# Nanobody variants against a Desulfovibrionaceae DnaJ

Target, from the molecular chaperone DnaJ: MRWYGIDDLSAEDTARLAQALKDMELSSGMDGLYWLPVPEARLSPVQREHQADCGPYVLGLELEEHSLRLELLVRARGRLRCDCVHYAGPELRAHMIAYLEQLLVDLGITG

Starting nanobody: QVQLQESGGGLVQPGGSLRLSCAASGFRIIFGRMSWVRQAPGEGREWVSSIIPFFDLTYYADSVKGRFTIARDNVKNTLYLLMDSLKSDDTAVYYCARGGPRGRLTSWGQGTQVTVSS

Predicted complex (target, then binder):
């Protein structure tokens, strides 16, 4: 699995989600792109070893007017390329999707 | 209206401990980033610690790492700073604020005085 997506969101719901992510200071600096932080306890061994140089580690969340897409590639904010950049394993994937789904529930977004 | 009210400061000897509280109203801290900053007499403001409550992710300035713990209660909408092993250099007015070190701080409390003196 490389992406997790939800379609058929209202523009009002995606705007509400975007504001919450901005208030958490998770904006990437690019419109519609946000960084969801990966908990340190759930990093792979190589990611924990590289954390000082390559971290922090994040997943990219893309918001459009009526949809969202979570990329399951764990990105290193400190370096453009490194062996520590790899897709989330099943446990991390489930955890990060659960974070996103809980955020939507807490904001009153059905999807 | 966003409001932040700090409490729990006081006079303490070196090596002592304090717990600061910050009651928030007008917004939910779970959906934001919260910080503690401090200002010593004659100094600029210094970032101490931040939390992203939804993800329970915490950050600390090197000067307080291992001695201070940031925490929160999402139900009470309250931020905490647990300060252990206090030093004279920790003497300052402590403020809670909405926002973080990479982002703009947008709301401030009135502050609570912490004095560490033998």
């Amino acid at each position: 699995m490389r992406w997790y997506g939800i379609d058929d969101l209202s523009a009002e719901d995606t705007a509400r989600l975007a504001q919450a992510l901005k208030d958490m200071e998770l904006s990437s600096g690019m419109d519609g792109l946000y960084w969801l932080p990966v908990p340190e306890a759930r990093l792979s061994p190589v990611q924990r070893e590289h954390q000082a140089d390559c971290g922090p580690y994040v997943l990219g969340l893309e918001l459009e007017e009526h949809s969202l897409r979570l990329e399951l590639l764990v990105r290193a904010r400190g370096r453009l390329r490194c062996d520590c950049v790899h897709y989330a394993g099943p446990e991390l994937r489930a955890h990060m999707i659960a974070y996103l789904e809980q955020l939507l529930v807490d904001l009153g977004i059905t999807g | 209206q966003v409001q932040l009210q700090e409490s729990g400061g006081g006079l303490v000897q070196p090596g002592g401990s304090l717990r600061l509280s910050c009651a928030a109203s007008g917004f939910r801290i779970i959906f934001g980033r919260m910080s503690w900053v401090r200002q010593a007499p004659g100094e600029g403001r210094e970032w101490v610690s931040s939390i992203i409550p939804f993800f329970d992710l915490t950050y600390y300035a090197d000067s307080v790492k291992g001695r201070f713990t940031i925490a929160r209660d999402n139900v009470k909408n309250t931020l905490y700073l647990l300060m252990d092993s206090l030093k004279s250099d920790d003497t300052a007015v402590y403020y809670c604020a909405r926002g973080g070190p990479r982002g703009r701080l947008t709301s401030w409390g009135q502050g609570t005085q912490v004095t560490v003196s033998s």

Numbering is sequential along each chain, without an antibody scheme. The target site combines helical residues (Asp23, Met24, Tyr99, Leu103, Asp106, Leu107) with loop residues (Glu25, Leu26, Pro37), offering both hydrophobic surface and acidic groups. All structures and binding effects are computed estimates awaiting experimental confirmation.

Every mutation is made in the binder and judged against the parent sequence, the best design so far.

## 1. p.Phe31Arg and p.Gly100Arg

The p.Phe31Arg and p.Gly100Arg substitutions greatly reduce predicted affinity. In the parent sequence, Phe31 of CDR1 rests against target Leu103, Asp106 and Leu107, while the Gly100 backbone in CDR3 hydrogen-bonds to target Glu25. The variant has no reliable pose. Long, charged arginines could disturb either interaction.

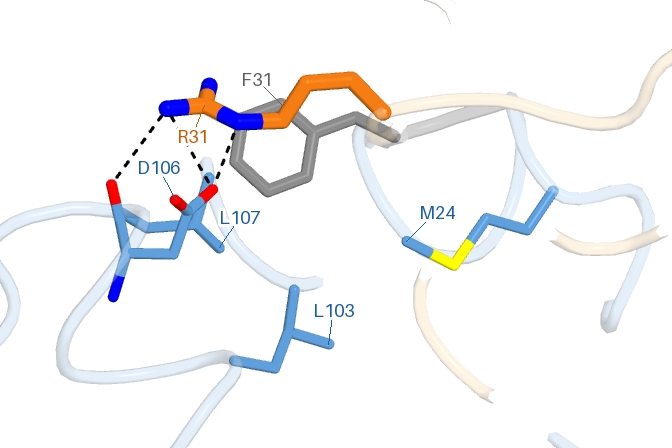
The p.Phe31Arg site, with the old side chain gray, the new one orange, and target Met24, Leu103, Asp106 and Leu107 blue. Only one of the repeated predictions is pictured each time, with dashes for its possible hydrogen bonds; only those that persist from model to model count as bonds in the text.

## 2. p.Gly99Asp and p.Arg104Asp

Per the model, p.Gly99Asp with p.Arg104Asp probably lowers affinity sharply. In the parent sequence's CDR3, Gly99 grazes target Glu25 and Arg104 has no consistent partner. The variant cannot be placed confidently, but added negative charge plausibly repels this acidic region.

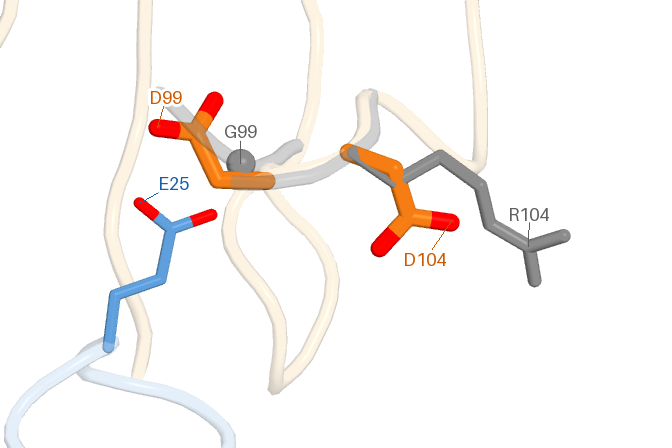
The p.Gly99Asp and p.Arg104Asp variant superposed on the earlier pose, with target Glu25.

## 3. p.Phe31Leu and p.Arg102Tyr

Together, p.Phe31Leu and p.Arg102Tyr leave predicted binding essentially unmoved. The smaller binder Leu31 retains only target Leu107, and Tyr102 in CDR3 brushes target Glu25, where arginine had no stable contact. Binder Arg28 gains a hydrogen bond to the target Asp106 backbone, perhaps offsetting the lost packing. Neither mutation is kept.

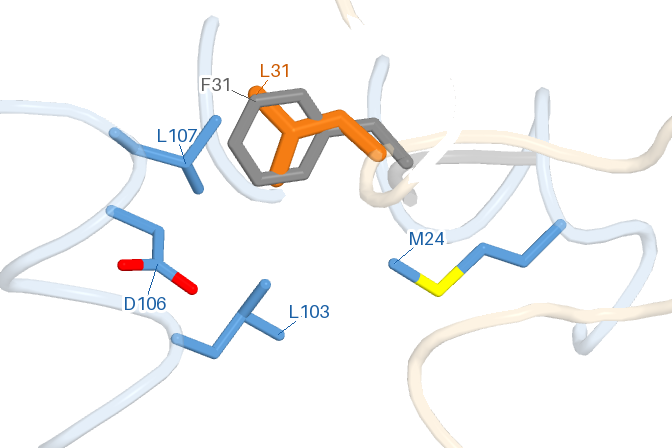
The p.Phe31Leu site with target Met24, Leu103, Asp106 and Leu107.

## 4. p.Arg98His

Calculations indicate that p.Arg98His strongly disfavors complex formation. Arg98 in CDR3 forms a salt bridge with target Asp23. No dependable pose emerges with histidine, which is shorter, mostly uncharged and presumably unable to sustain that pairing.

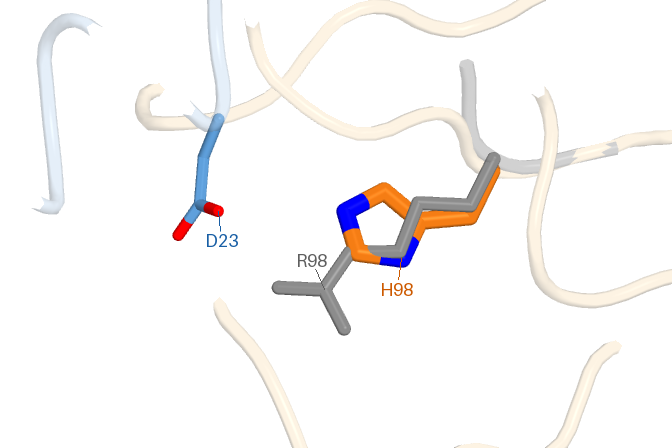
The p.Arg98His variant superposed on the earlier pose, with target Asp23.

## 5. p.Phe54Arg and p.Gly100Arg

Carrying p.Phe54Arg and p.Gly100Arg, the nanobody is predicted to bind far worse than the parent sequence. Phe54 in CDR2 lies against target Met24, Tyr99, Gln102 and Leu103, a largely nonpolar setting for a charge. The variant's placement is uncertain, and replacing binder Gly100 beside target Glu25 could equally be responsible.

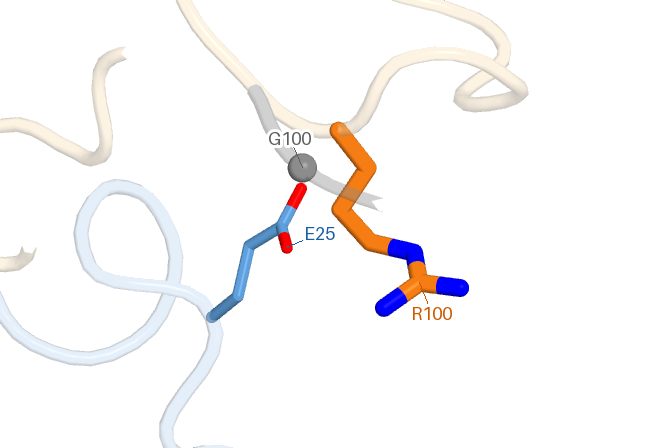
The p.Gly100Arg site superposed on the earlier pose, with target Glu25.

## 6. p.Phe55Trp

Against the parent sequence, p.Phe55Trp gives weaker predicted binding. Phe55 in CDR2 nestles among target Met24, Leu26, Pro37 and Tyr99. Tryptophan yields no well-defined pose, suggesting that its larger ring system fits poorly despite being aromatic.

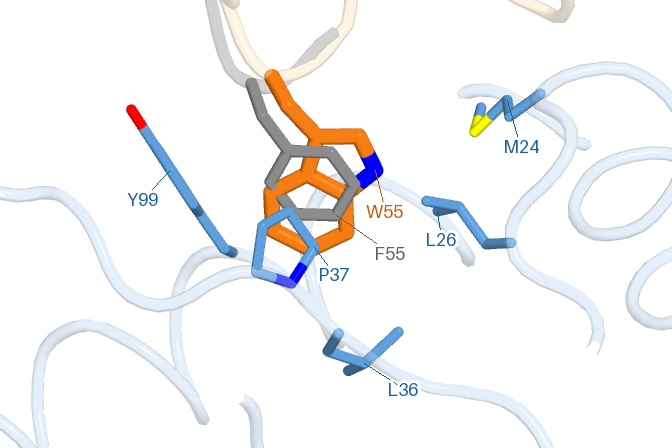
The p.Phe55Trp site with target Met24, Leu26, Leu36, Pro37 and Tyr99.

## 7. p.Gly103Ala

The p.Gly103Ala substitution greatly reduces computed affinity. Gly103 in CDR3 only skims target Glu25, and the variant lacks a reliable pose. Contacts do not explain so large a loss; the loop may need glycine's conformational freedom.

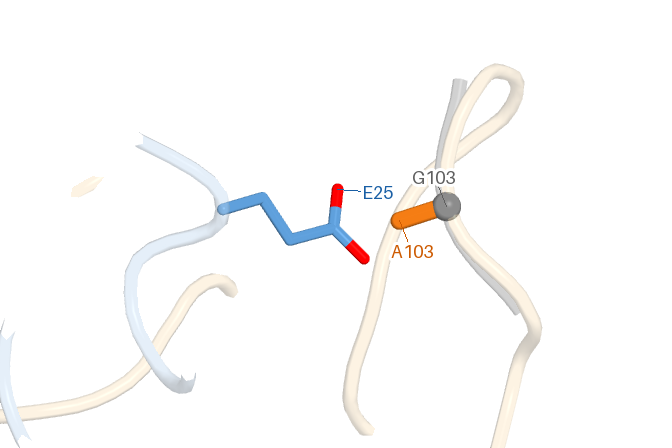
The p.Gly103Ala variant superposed on the earlier pose, with target Glu25.

## 8. p.Gly99Glu and p.Arg102Leu

Per the model, p.Gly99Glu with p.Arg102Leu probably lowers affinity. The binder docks differently: its position 99 loses a marginal contact with target Glu25, while its previously unengaged position 102 meets target Gln19, Ala20 and Leu107. Charge repulsion or the new hydrophobic side chain might drive the shift.

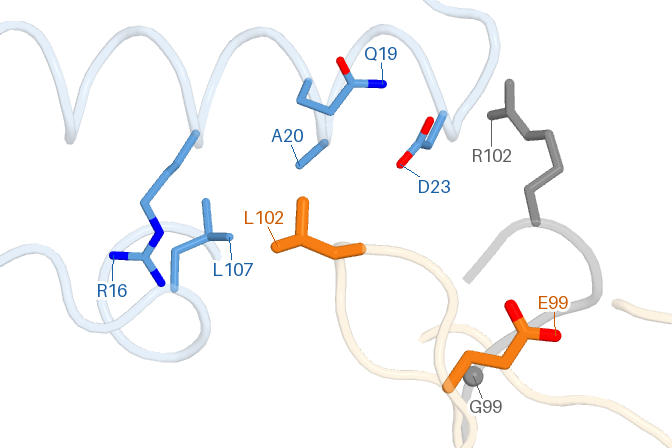
The p.Arg102Leu and p.Gly99Glu sites, with the old binder superposed on the new pose, and target Arg16, Gln19, Ala20, Asp23 and Leu107.

## 9. p.Phe31Trp and p.Arg102Lys

Together, p.Phe31Trp and p.Arg102Lys push predicted binding downward. The variant cannot be positioned reliably. Tryptophan may be too bulky where binder Phe31 meets target Leu103, Asp106 and Leu107. Binder Arg102 has no regular contact to lose, although the two effects are not separated.

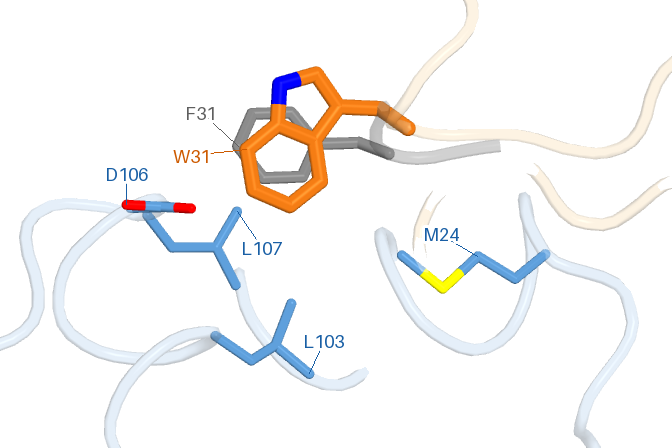
The p.Phe31Trp site with target Met24, Leu103, Asp106 and Leu107.

## 10. p.Gly100Asp and p.Gly103Lys

Calculations indicate that p.Gly100Asp with p.Gly103Lys disfavors complex formation. Both CDR3 glycines adjoin target Glu25, and no trustworthy pose remains without them. Side chains here may distort the loop, and aspartate would bring like charges together.

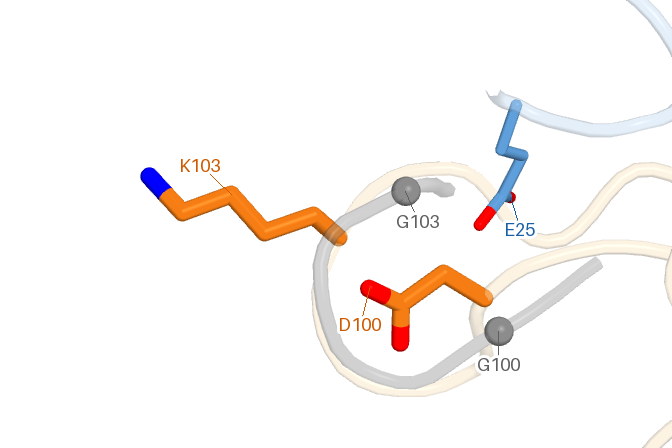
The p.Gly100Asp and p.Gly103Lys variant superposed on the earlier pose, with target Glu25.

## 11. p.Leu57Val and p.Arg102Lys

Carrying p.Leu57Val and p.Arg102Lys, the nanobody is predicted to bind better than the parent sequence, until now the starting design. Val57 in CDR2 contacts target Pro37 as leucine does, and binder position 102 stays unengaged. Binder Arg33 gains a hydrogen bond to the target Met24 backbone, suggesting an indirect benefit that cannot be assigned to either mutation. Both are carried forward.

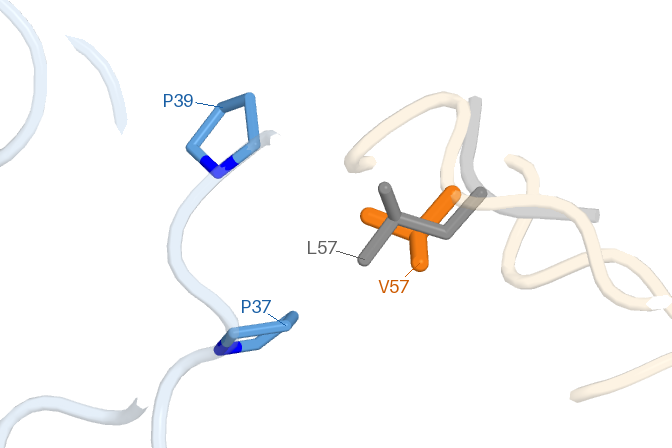
The p.Leu57Val site with target Pro37 and Pro39.

## 12. p.Phe54Ala

Against the parent sequence, p.Phe54Ala gives much stronger predicted binding. Alanine only grazes target Met24, Tyr99 and Leu103, where the ring packed, but its neighbors adjust. Binder Phe55 exchanges target Pro37 for Leu36 and Leu103, binder Ile30 reaches target Asp106, and binder Arg33 loses its backbone hydrogen bond with target Asp23. Removing bulk plausibly lets Phe55 settle better into the hydrophobic patch. The mutation joins the parent sequence.

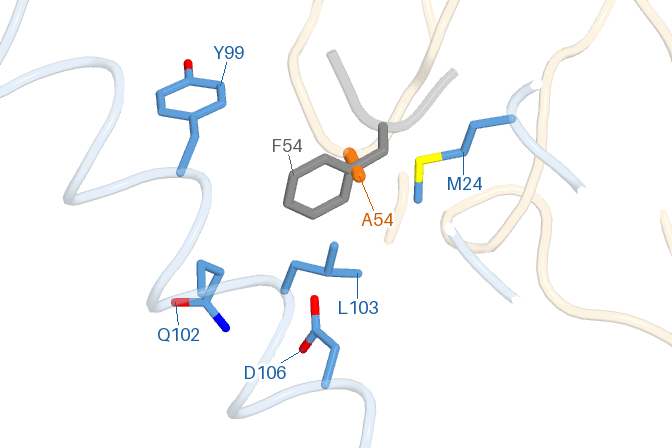
The p.Phe54Ala site with target Met24, Tyr99, Gln102, Leu103 and Asp106.

## 13. p.Phe31His and p.Gly100His

The p.Phe31His and p.Gly100His substitutions greatly reduce predicted affinity. The more polar binder His31 keeps only target Leu107, binder His100 loses the hydrogen bond to target Glu25, and binder Ile30 leaves target Asp106. New packing of binder Val57 against target Pro39 and a salt bridge from binder Lys65 to target Glu40 apparently cannot compensate.

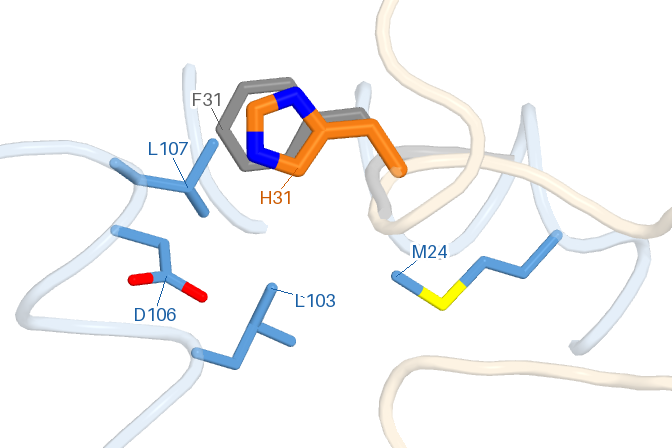
The p.Phe31His site with target Met24, Leu103, Asp106 and Leu107.

## 14. p.Arg33Val and p.Ile52Ala

Per the model, p.Arg33Val with p.Ile52Ala probably lowers affinity severely. Arg33 in CDR1 forms a salt bridge with target Glu25 and hydrogen-bonds to the backbone of target Met24, a residue that it and Ile52 in CDR2 both cover. The variant's pose is unresolved; its shorter side chains likely sacrifice both charge pairing and packing.

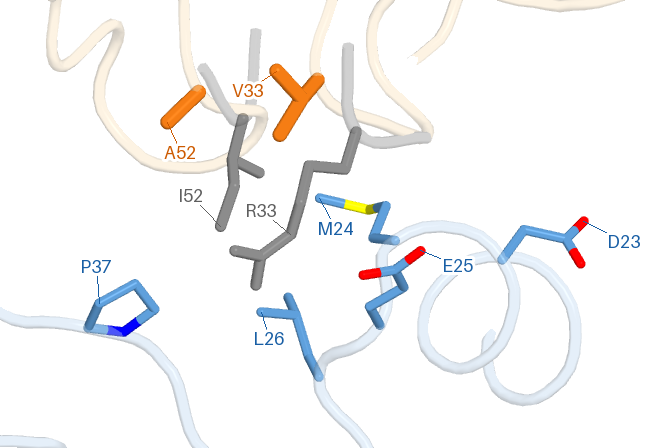
The p.Arg33Val and p.Ile52Ala sites with target Asp23, Met24, Glu25, Leu26 and Pro37.

## 15. p.Arg33Met and p.Phe55Ile

Together, p.Arg33Met and p.Phe55Ile push predicted binding steeply downward. Binder Met33 still lies against target Met24 and Glu25 and makes a backbone hydrogen bond with target Asp23, but the salt bridge and the bond to Met24 disappear. Binder Ile55 retains only target Tyr99, and binder Phe31 loses target Leu103. These losses seem to outweigh new backbone hydrogen bonds from binder Lys102 and Gly103 to target Glu25.

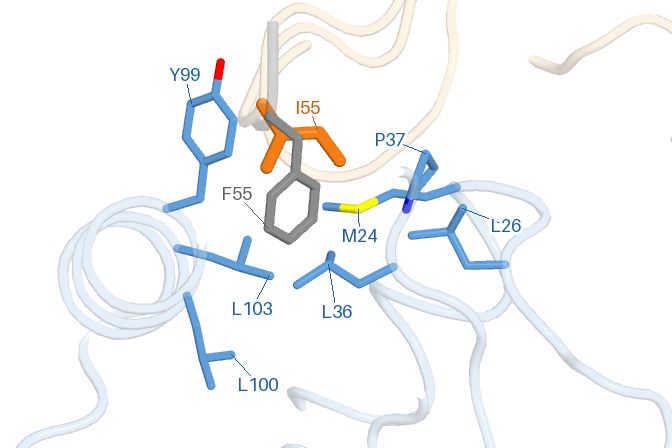
The p.Phe55Ile site with target Met24, Leu26, Leu36, Pro37, Tyr99, Leu100 and Leu103.

## 16. p.Phe55Met and p.Gly103Asn

Calculations indicate that p.Phe55Met with p.Gly103Asn strongly disfavors complex formation. Binder Met55 loses target Met24 and Leu103, while gaining target Pro37 and a backbone hydrogen bond to target Tyr99. Binder Asn103 now packs against and hydrogen-bonds to target Glu25. Losing the rigid ring, the flexible glycine or both may cost more than these contacts return.

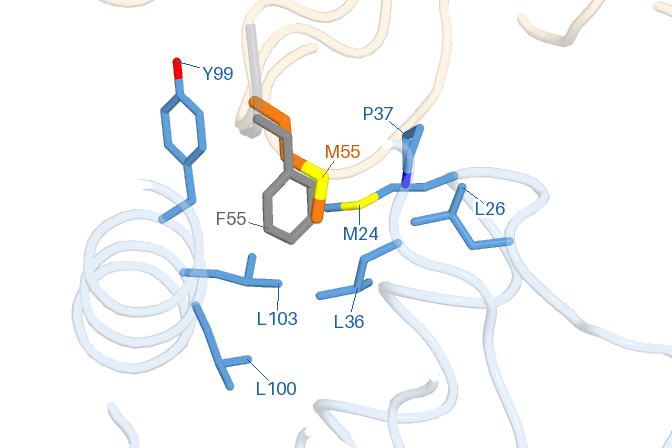
The p.Phe55Met site with target Met24, Leu26, Leu36, Pro37, Tyr99, Leu100 and Leu103.

## 17. p.Ile30Val and p.Gly32Ser

Carrying p.Ile30Val and p.Gly32Ser, the nanobody is predicted to bind better than the parent sequence. In CDR1, Val30 trades packing against target Asp106 for glancing contact with target Met24, Leu103 and Asp106. Binder Ser32, like glycine, brushes target Asp23 and Met24, and binder Val57 gains target Pro39. These small shifts do not clearly explain the gain. Both mutations are kept.

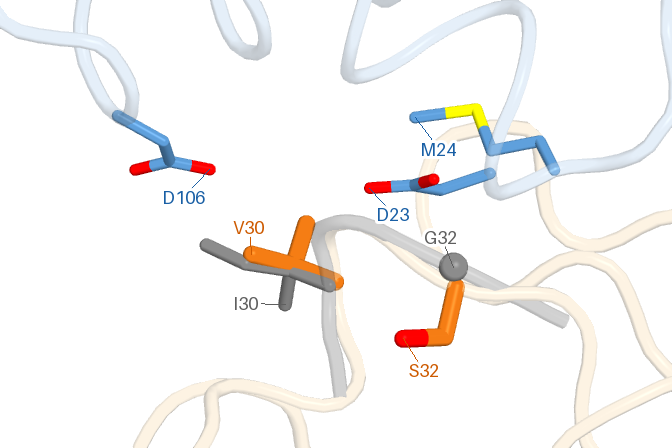
The p.Ile30Val and p.Gly32Ser sites with target Asp23, Met24 and Asp106.

## Final design and target preferences

The best design combines p.Ile30Val, p.Gly32Ser, p.Phe54Ala, p.Leu57Val and p.Arg102Lys. Its interface is confidently modelled, and its predicted binding far exceeds that of the start.

Final nanobody: QVQLQESGGGLVQPGGSLRLSCAASGFRIVFSRMSWVRQAPGEGREWVSSIIPAFDVTYYADSVKGRFTIARDNVKNTLYLLMDSLKSDDTAVYYCARGGPKGRLTSWGQGTQVTVSS

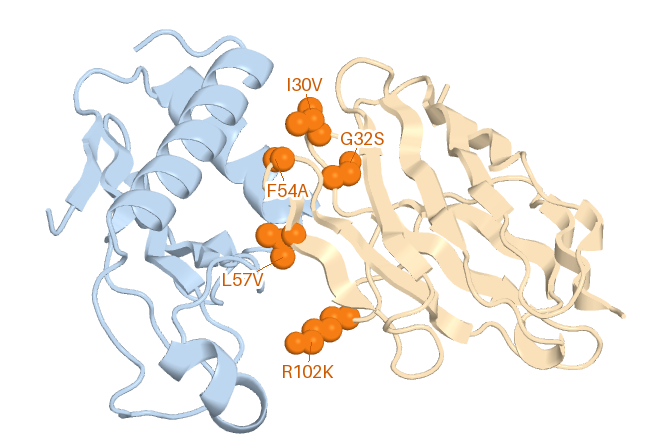
The final complex, with the target pale blue, the binder pale orange and side chains differing from the start as orange spheres.

The predictions favor two phenylalanines on the binder: Phe31 against target Ala20, Leu103, Asp106 and Leu107, and Phe55 against target Met24, Leu26, Leu36, Tyr99 and Leu103. Beside Phe55, a small alanine at 54 is preferred, while binder Ile52 and Val57 supply aliphatic packing on target Met24 and on target Pro37 and Pro39, respectively.

For target Glu25, the predictions favor a salt bridge from binder Arg33 and a backbone hydrogen bond from binder Gly100. They also favor keeping binder Gly103 and Arg98, although the latter's starting salt bridge is not among the final contacts. Variants to avoid are those with tryptophan at binder position 55, acidic additions to CDR3, or replacements for its glycines. Polar or oversized residues at 31 and uncharged ones at 33 also look unfavorable, though this evidence, like much of that for CDR3, comes from paired mutations.